# Fitting a minibinder to the helix and strands of ribosome-binding factor A

This site asks a binder to handle two kinds of surface at once. One is a helix whose greasy side chains lie among charged ones, and the other is a set of strands offering small side chains and backbone hydrogen-bonding groups. The target is ribosome-binding factor A from a Chloroflexota bacterium, and the binder is a helical protein of 94 residues.

Target sequence: MTRRTDRIAGLLQREIGRLTTGRLKDPRLSRFVTIAHVKVSADLGHATVAVTVAGTQDDAREALAGLRSASGYIKRELHQRLNLKRTPELHFVRDTAIEEGDRVLSLLDDIKEQG

Starting binder: SDDDDNLTLDDLEDMIKSDKFNLKDMKKLMKAFKKLSKKSKYLKRLYKIIKRLFKKTKRAIKDGDPNAKLYMKAFRKFASRFVSRAKSVEAQQQ

The two are predicted to dock like this:
Amino acid sequence: MTRRTDRIAGLLQREIGRLTTGRLKDPRLSRFVTIAHVKVSADLGHATVAVTVAGTQDDAREALAGLRSASGYIKRELHQRLNLKRTPELHFVRDTAIEEGDRVLSLLDDIKEQG
Amino acid sequence: SDDDDNLTLDDLEDMIKSDKFNLKDMKKLMKAFKKLSKKSKYLKRLYKIIKRLFKKTKRAIKDGDPNAKLYMKAFRKFASRFVSRAKSVEAQQQ
């Protein structure tokens, strides 16, 4: 299951990236969007698509709104191009890898101070 | 070194997952991550974080810190994240 979901996530990551660089015409996607990570649920019904967007938090919010508005179109394109038995519902979120890394660094500092 | 310049993203992932992952492997990863960080501002920001994790982990190992394994686990987890994000950036730049 994990191996299959990883394989599907990789396919989704590549195809969503392709669609977001050339096929979407929503003005809210005027900034470059990077598909940072895709995670697919065990039942293959849902995919979380973490994105990064150049600019401010407002720019990221607008890009996410554009991606969410286009999610039906994106899902249809994925279904047609990937020949999947079932195409997951897409949930676009902001990538938090940087914030999570900062949190880990802070936690490690706290452990050192207590030791 | 020339060997470090030939490592693929899959090679880096395999190195991170190895049961024998050690400080020498970490140093090889950091060289590769520095080069990859030039591909985007996003990867450069991630690189700054993993560089700090590397420094803390290296010091903990050399000092014999009883929490060295915890630092190593944090480093490996974020290193895997870096490779995952680097794969995505490369895929979009085709």
């Amino acid at each position: 299951m994990t191996r299959r979901t990883d394989r599907i996530a990789g396919l989704l990551q590549r195809e969503i990236g392709r669609l977001t660089t050339g096929r979407l015409k929503d003005p809210r996607l005027s900034r470059f969007v990077t598909i940072a990570h895709v995670k697919v649920s065990a039942d293959l019904g849902h995919a979380t698509v973490a994105v990064t967007v150049a600019g401010t938090q407002d720019d990221a919010r607008e890009a996410l709104a554009g991606l969410r508005s286009a999610s039906g179109y994106i899902k249809r394109e994925l279904h047609q191009r990937l020949n999947l038995k079932r195409t997951p519902e897409l949930h676009f979120v902001r990538d938090t890898a940087i914030e999570e890394g900062d949190r880990v660094l802070s936690l490690l500092d706290d452990i050192k101070e207590q030791g | 070194s020339d060997d470090d310049d030939n490592l693929t993203l899959d090679d880096l992932e395999d190195m991170i997952k190895s049961d024998k992952f050690n400080l020498k492997d970490m140093k090889k990863l950091m060289k590769a991550f520095k080069k990859l960080s030039k591909k985007s501002k996003y990867l450069k920001r991630l690189y700054k974080i993993i560089k700090r994790l590397f420094k803390k982990t290296k010091r903990a190992i050399k000092d014999g810190d009883p929490n060295a394994k915890l630092y190593m686990k944090a480093f490996r987890k974020f290193a895997s994240r870096f490779v995952s994000r680097a794969k995505s950036v490369e895929a979009q730049q085709q």

All structures and binding effects here are model predictions, and experiments might show otherwise. Each variant is made from, and compared with, the best design so far, called the template.

## Helix 3 against the target's helix

Is binding to the target diminished in the L53→R variant? Yes, it is predicted to be greatly diminished. The binder's L53, in helix 3, rests against the target's L105, and with arginine there the model finds no reliable way to seat the binder. A charged side chain probably suits this leucine-to-leucine contact poorly. The starting design stays as the template.

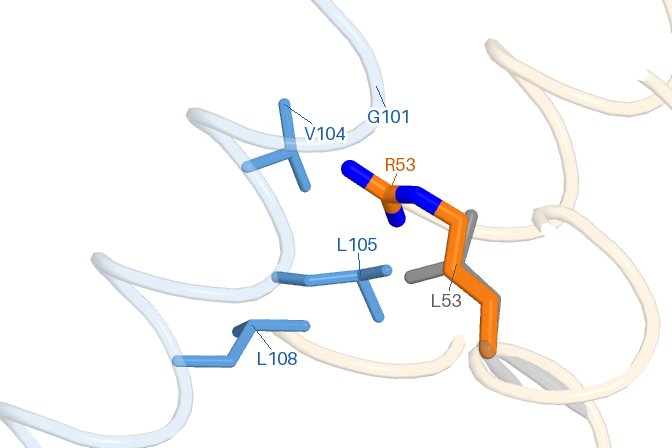
L53→R, overlaid on the earlier design's pose near target G101, V104, L105 and L108, with the old side chain gray, the new one orange and the target's residues blue. Here and below, any dashes link polar atoms that lie close in one sampled model; the discussion ignores those that don't recur across predictions.

In your view, is the R45→K variant a gain or a loss for binding? Seemingly neither; the prediction is a wash. Arginine and lysine at this helix 3 position both lie against the target's I98. Each has a hydrocarbon stem and a positive tip, which may make them interchangeable here. The template keeps R45.

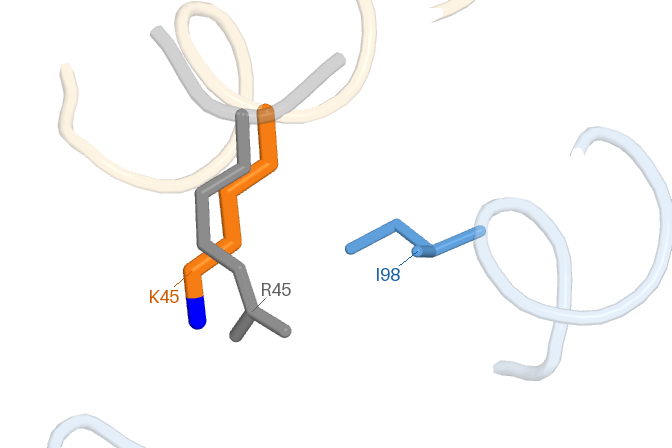
R45→K beside target I98.

## Along helix 4

Does R85→K impair binding to the target? Yes, binding is predicted to be impaired. The binder's R85 lies against the target's A36 and H37, hydrogen bonds to both, and forms a salt bridge with its D95. Lysine stays by A36 and finds hydrogen bonds to the target's T34 and T52, but gives up H37 and D95. Its slender side chain may cover the strands less well than arginine's broad, flat end. The change is dropped.

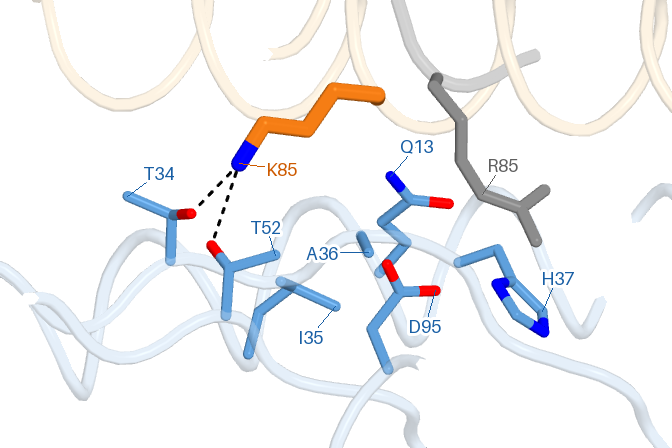
R85→K among target T34, A36, H37, T52 and D95.

What's A91→H likely to do to binding? Likely very little, by the prediction. Near the end of the binder's helix 4, A91 touches the target's R14, whereas histidine only grazes its Q13. This outlying position seems to contribute little with either residue, and alanine stays.

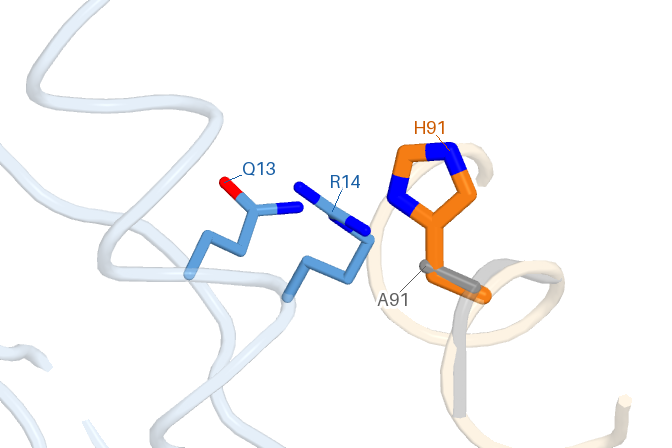
A91→H near target Q13 and R14.

Might the F78→Y variant be expected to bind the target more poorly? No; it should bind better. The binder's F78 sits over the target's G101, where the lack of a side chain lets a ring approach the helix backbone. Tyrosine keeps that contact, adds a hydrogen bond to the G101 backbone and reaches the target's V104. Elsewhere, the binder's K17 and R52 gain salt bridges with the target's D6 and D109, while a few packing contacts around its A36 and A97 lapse. The hydroxyl plausibly anchors a ring that already fits. This variant becomes the template.

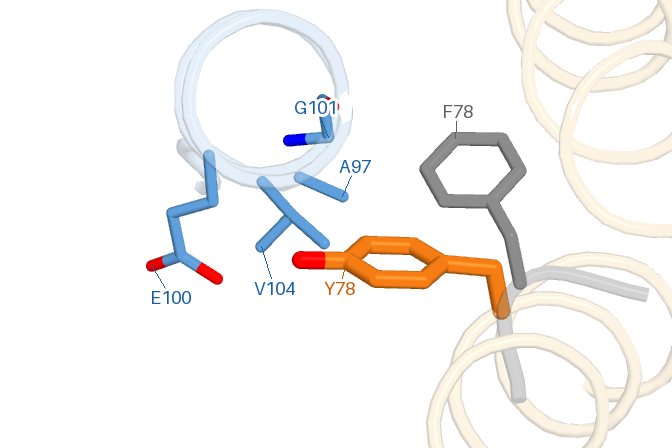
F78→Y with target A97, E100, G101 and V104.

## Around the rim of the interface

Is predicted binding diminished in the R45→L variant? Yes, and sharply. Leucine still touches the target's I98, but the binder shifts its pose. Its I49 leaves I98, and its salt bridges from K17 to the target's D6 and from R52 to the target's D109 disappear. Since lysine is tolerated at position 45, a long, positively charged side chain seems to matter more than added greasiness, although neither R45 nor K45 shows a salt bridge. The template keeps arginine.

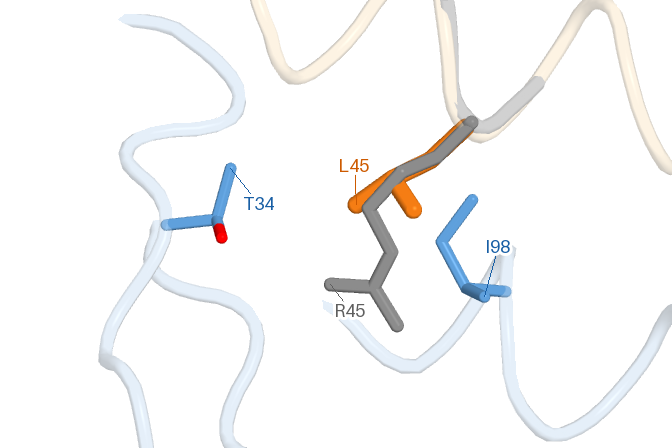
R45→L near target T34 and I98, with the old binder overlaid on the new pose.

Would you call the N67→K variant a gain or a loss for binding? Seemingly a large loss, as modelled. The binder's N67, in helix 4, only brushes the target's I111, and lysine makes fuller contact with it. Other contacts shuffle, with the binder's R52 losing its salt bridge to the target's D109 and its R85 gaining one to the target's D95. These exchanges do not readily explain so large a drop. The change is set aside.

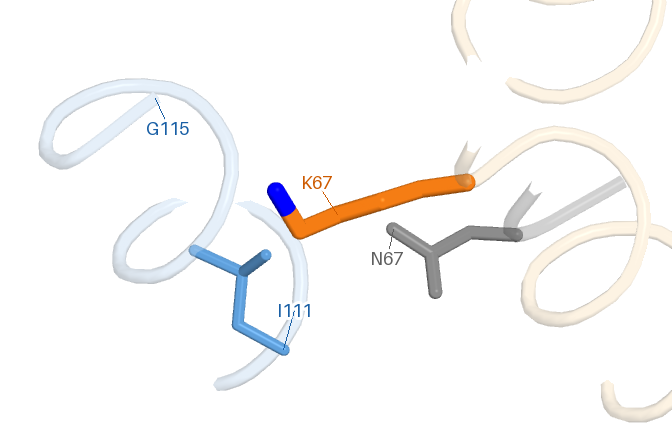
N67→K near target I111 and G115.

Does R81→Q impair binding of this binder to the target? Yes, the model expects it to. In the template, R81 of helix 4 lies against the target's H37, while the shorter, neutral glutamine hardly reaches the target, just skimming A97. The binder's S84 and R85 pick up contacts with H37, apparently without making up the difference. Arginine's reach may be what counts, or its charge near the target's acidic D95 and E100. R81 is retained.

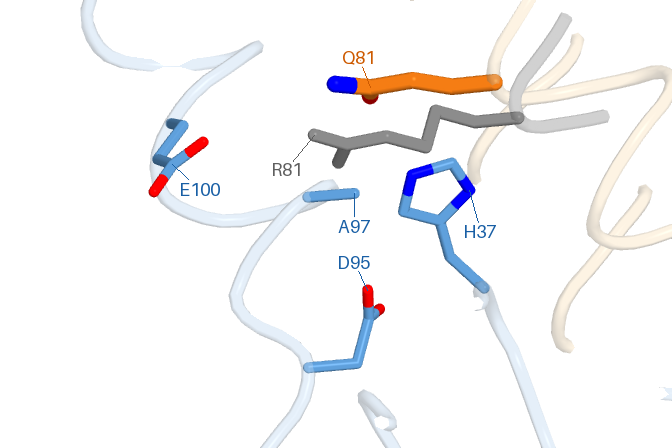
R81→Q with target H37, D95, A97 and E100.

What's Y71→E likely to do to binding? Likely diminish it, according to the model. Both side chains at this helix 4 position touch the target's L108, but a carboxylate is probably a poorer partner for leucine than an aromatic ring. The binder's Y78 also moves its hydrogen bond from the target's G101 backbone to that of A97, and loses touch with V104. The template keeps Y71.

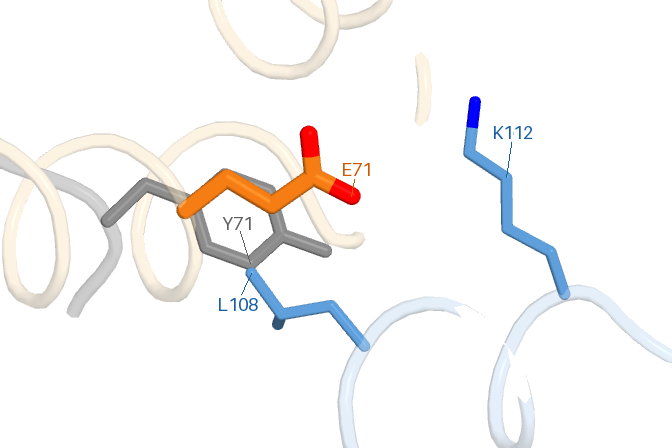
Y71→E beside target L108 and K112.

Might the R81→Y variant be expected to bind more poorly? Yes, poorer binding is expected. Tyrosine gives up arginine's contact with the target's H37 and makes only a glancing one with its E100. The binder's L46 also leaves the target's I98, and its I49 leaves the target's L105. With glutamine and tyrosine both falling short, position 81 appears to favor a long, flexible, positive side chain over a neutral one, even a bulky one. Arginine stays.

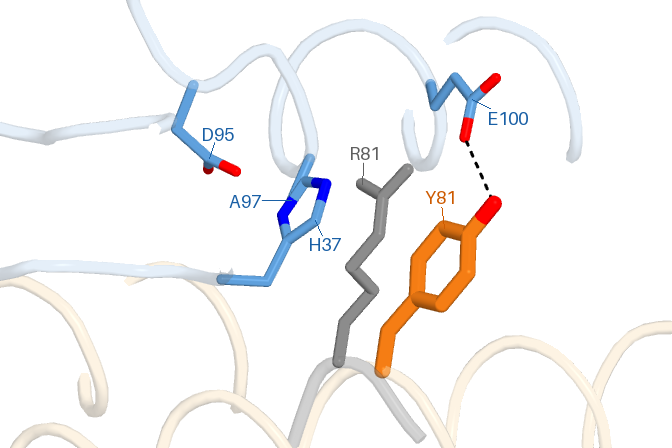
R81→Y with target H37, D95, A97 and E100.

Is binding diminished in the K17→L variant? No, it is predicted to be about the same. The binder's K17, in helix 1, forms a salt bridge with the target's D6, and leucine simply rests against that aspartate. This peripheral charge pair seems to be worth little, perhaps because water competes for both partners. With no gain, the change is not carried forward.

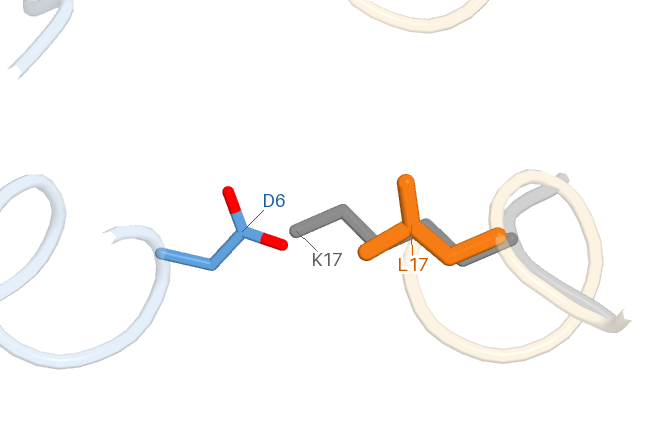
K17→L beside target D6.

## Across the target's helix and strands

Is the I49→L variant a gain or a loss for binding, would you say? Seemingly a loss, going by the prediction. From helix 3, the binder's I49 spans the target's I98, G101 and L105. Leucine keeps the latter two but loses I98, and the binder's Y78 slips off the target's V104. The two side chains are equal in size and similarly greasy, so the difference probably lies in shape, with isoleucine's branch near the backbone fitting this stretch better. I49 remains.

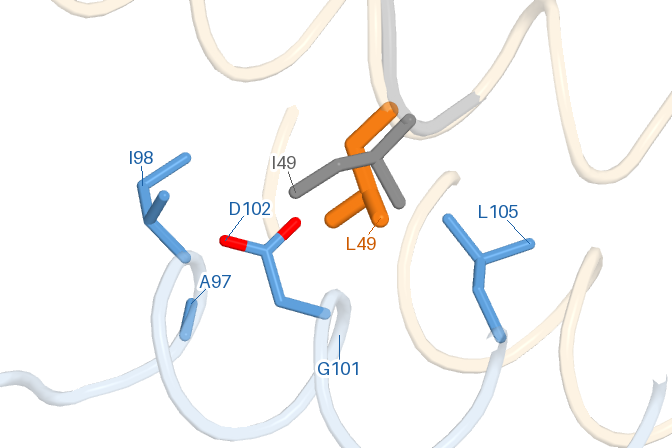
I49→L facing target I98, G101 and L105.

Does N67→A impair binding? Yes, severely, in the prediction. Asparagine's slight touch on the target's I111 gives way to no lasting contact at all. Farther along helix 4, the binder's Y78, R81 and R85 lose contacts with the target's V104, H37 and T52, respectively. Losing so faint a touch hardly explains the result. Because both a longer and a shorter replacement fare badly, N67 may help shape the binder itself, as asparagine often does near the start of a helix. It stays in the template.

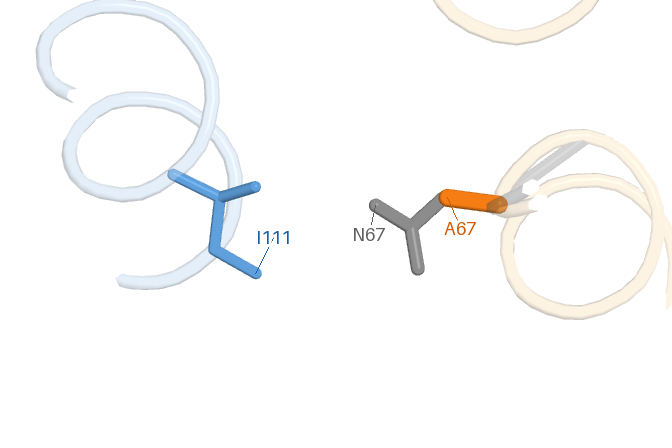
N67→A near target I111.

What's L46→A likely to do to binding? Likely diminish it greatly, the model suggests. The binder's L46, in helix 3, presses against the target's I98, and the alanine variant has no dependable docked position. Trimming the leucine presumably leaves a gap in the hydrophobic contact, and it may loosen the binder's own packing too. The change is discarded.

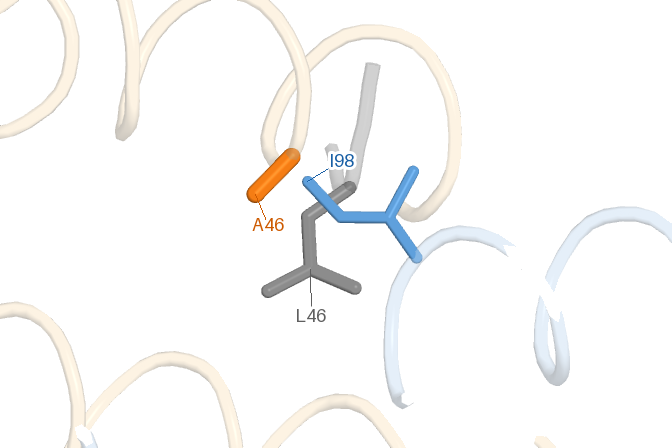
L46→A beside target I98.

Might the R85→F variant be expected to bind the target more poorly? No; it should bind better. In the present template, the binder's R85 lies on the target's T34 and T52, with a hydrogen bond to T52 and a backbone one to A36. The salt bridge it made with the target's D95 in the starting design is already absent. Phenylalanine gives up the hydrogen bonds and covers T34, A36 and T52 together.

The methyl groups of those target residues can form a shallow nonpolar patch, which a flat ring probably covers well. That reading also fits the earlier result with lysine, which makes hydrogen bonds here but offers little flat surface. This variant becomes the template, carrying both Y78 and F85.

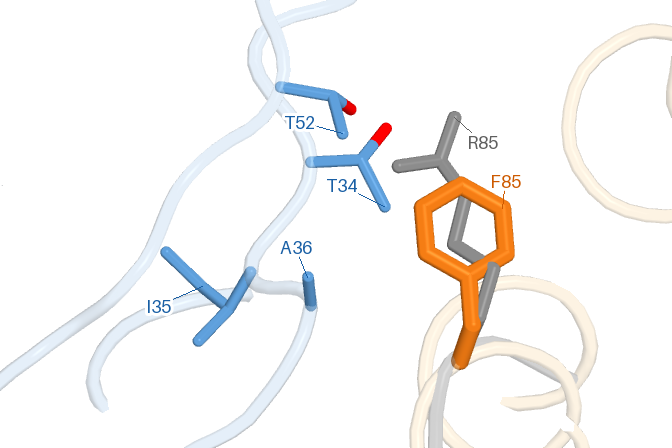
R85→F over target T34, I35, A36 and T52.

Is binding diminished in the Y42→T variant? Yes, a steep decline is predicted. The binder's Y42, in helix 3, links the two target surfaces by lying against T52 on a strand and I98 on the helix, while hydrogen bonding to the target's D95. Threonine makes only faint contact with T52 and I98 and loses the hydrogen bond. It has a hydroxyl too, but apparently lacks the reach to use it. Tyrosine is kept.

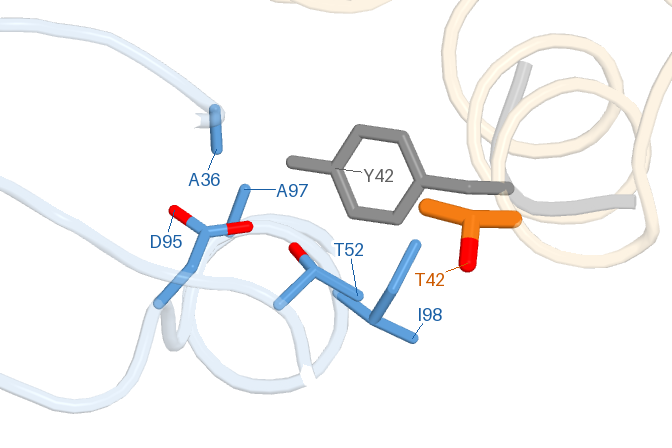
Y42→T among target A36, T52, D95 and I98.

On the template with Y78 and F85, is R45→K a gain or a loss for binding? Seemingly neither; the prediction is again a wash. Lysine lies against the target's I98 just as arginine does, so the tolerance seen in the starting design holds in this setting too. The template keeps R45.

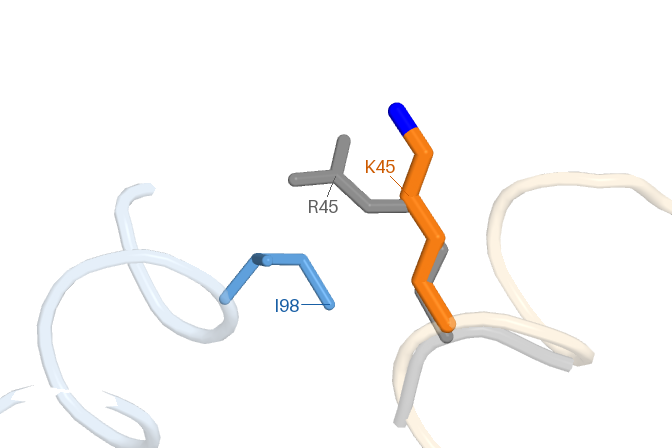
R45→K next to target I98.

Does Y42→I impair binding to the target? Yes, it is predicted to impair it badly. With isoleucine replacing the tyrosine that contacts the target's T52, I98 and D95, the model cannot place the binder with any assurance. Neither a small hydroxyl side chain nor a branched greasy one stands in for Y42, which suggests that it needs the ring's reach, possibly along with the hydroxyl at its tip. The change is not adopted.

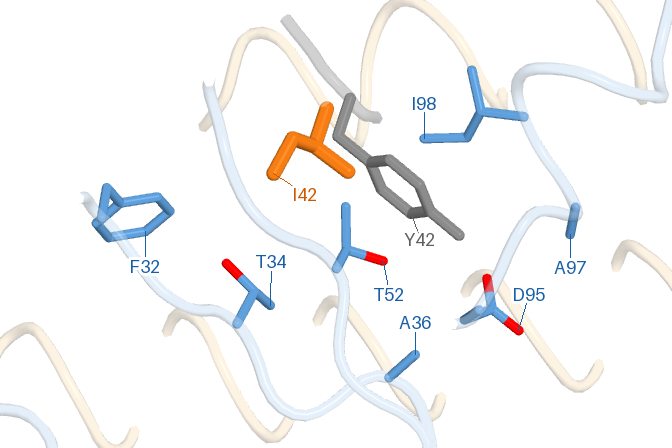
Y42→I near target T34, A36, T52, D95 and I98.

## The interface as a whole

The best design carries F78→Y/R85→F. It is predicted to bind far better than the starting design, and its interface is modelled with confidence.

Final binder: SDDDDNLTLDDLEDMIKSDKFNLKDMKKLMKAFKKLSKKSKYLKRLYKIIKRLFKKTKRAIKDGDPNAKLYMKAFRKYASRFVSFAKSVEAQQQ

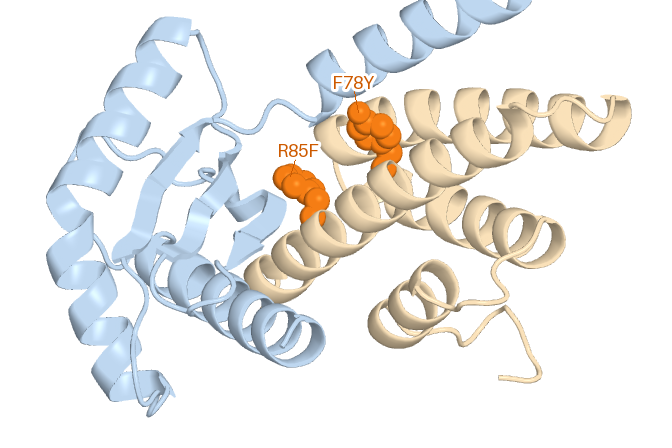
The final complex, with the target pale blue, the binder pale orange and the side chains that differ from the start as orange spheres.

The predictions favor a binder that covers the target's I98, G101, L105 and L108 with well-fitted hydrophobic side chains. In this scaffold that means leucine at 46 and 53, isoleucine at 49 and a ring at 71. They also favor aromatic residues matched to their surroundings: the binder's Y78 hydrogen bonds to the target's G101 backbone, its F85 covers the target's T34, A36 and T52, and its Y42 joins strand to helix while reaching the target's D95.

At the rim, the predictions prefer arginine or lysine at binder position 45, arginine at 81 and asparagine at 67, the last for reasons the contacts leave unclear. Positions 17 and 91 tolerate the changes tried. The computed results argue against putting charge opposite the target's L105 or L108, shrinking the binder's Y42 or L46, and assuming that a greasier or similarly sized side chain will fit as well as the one it replaces.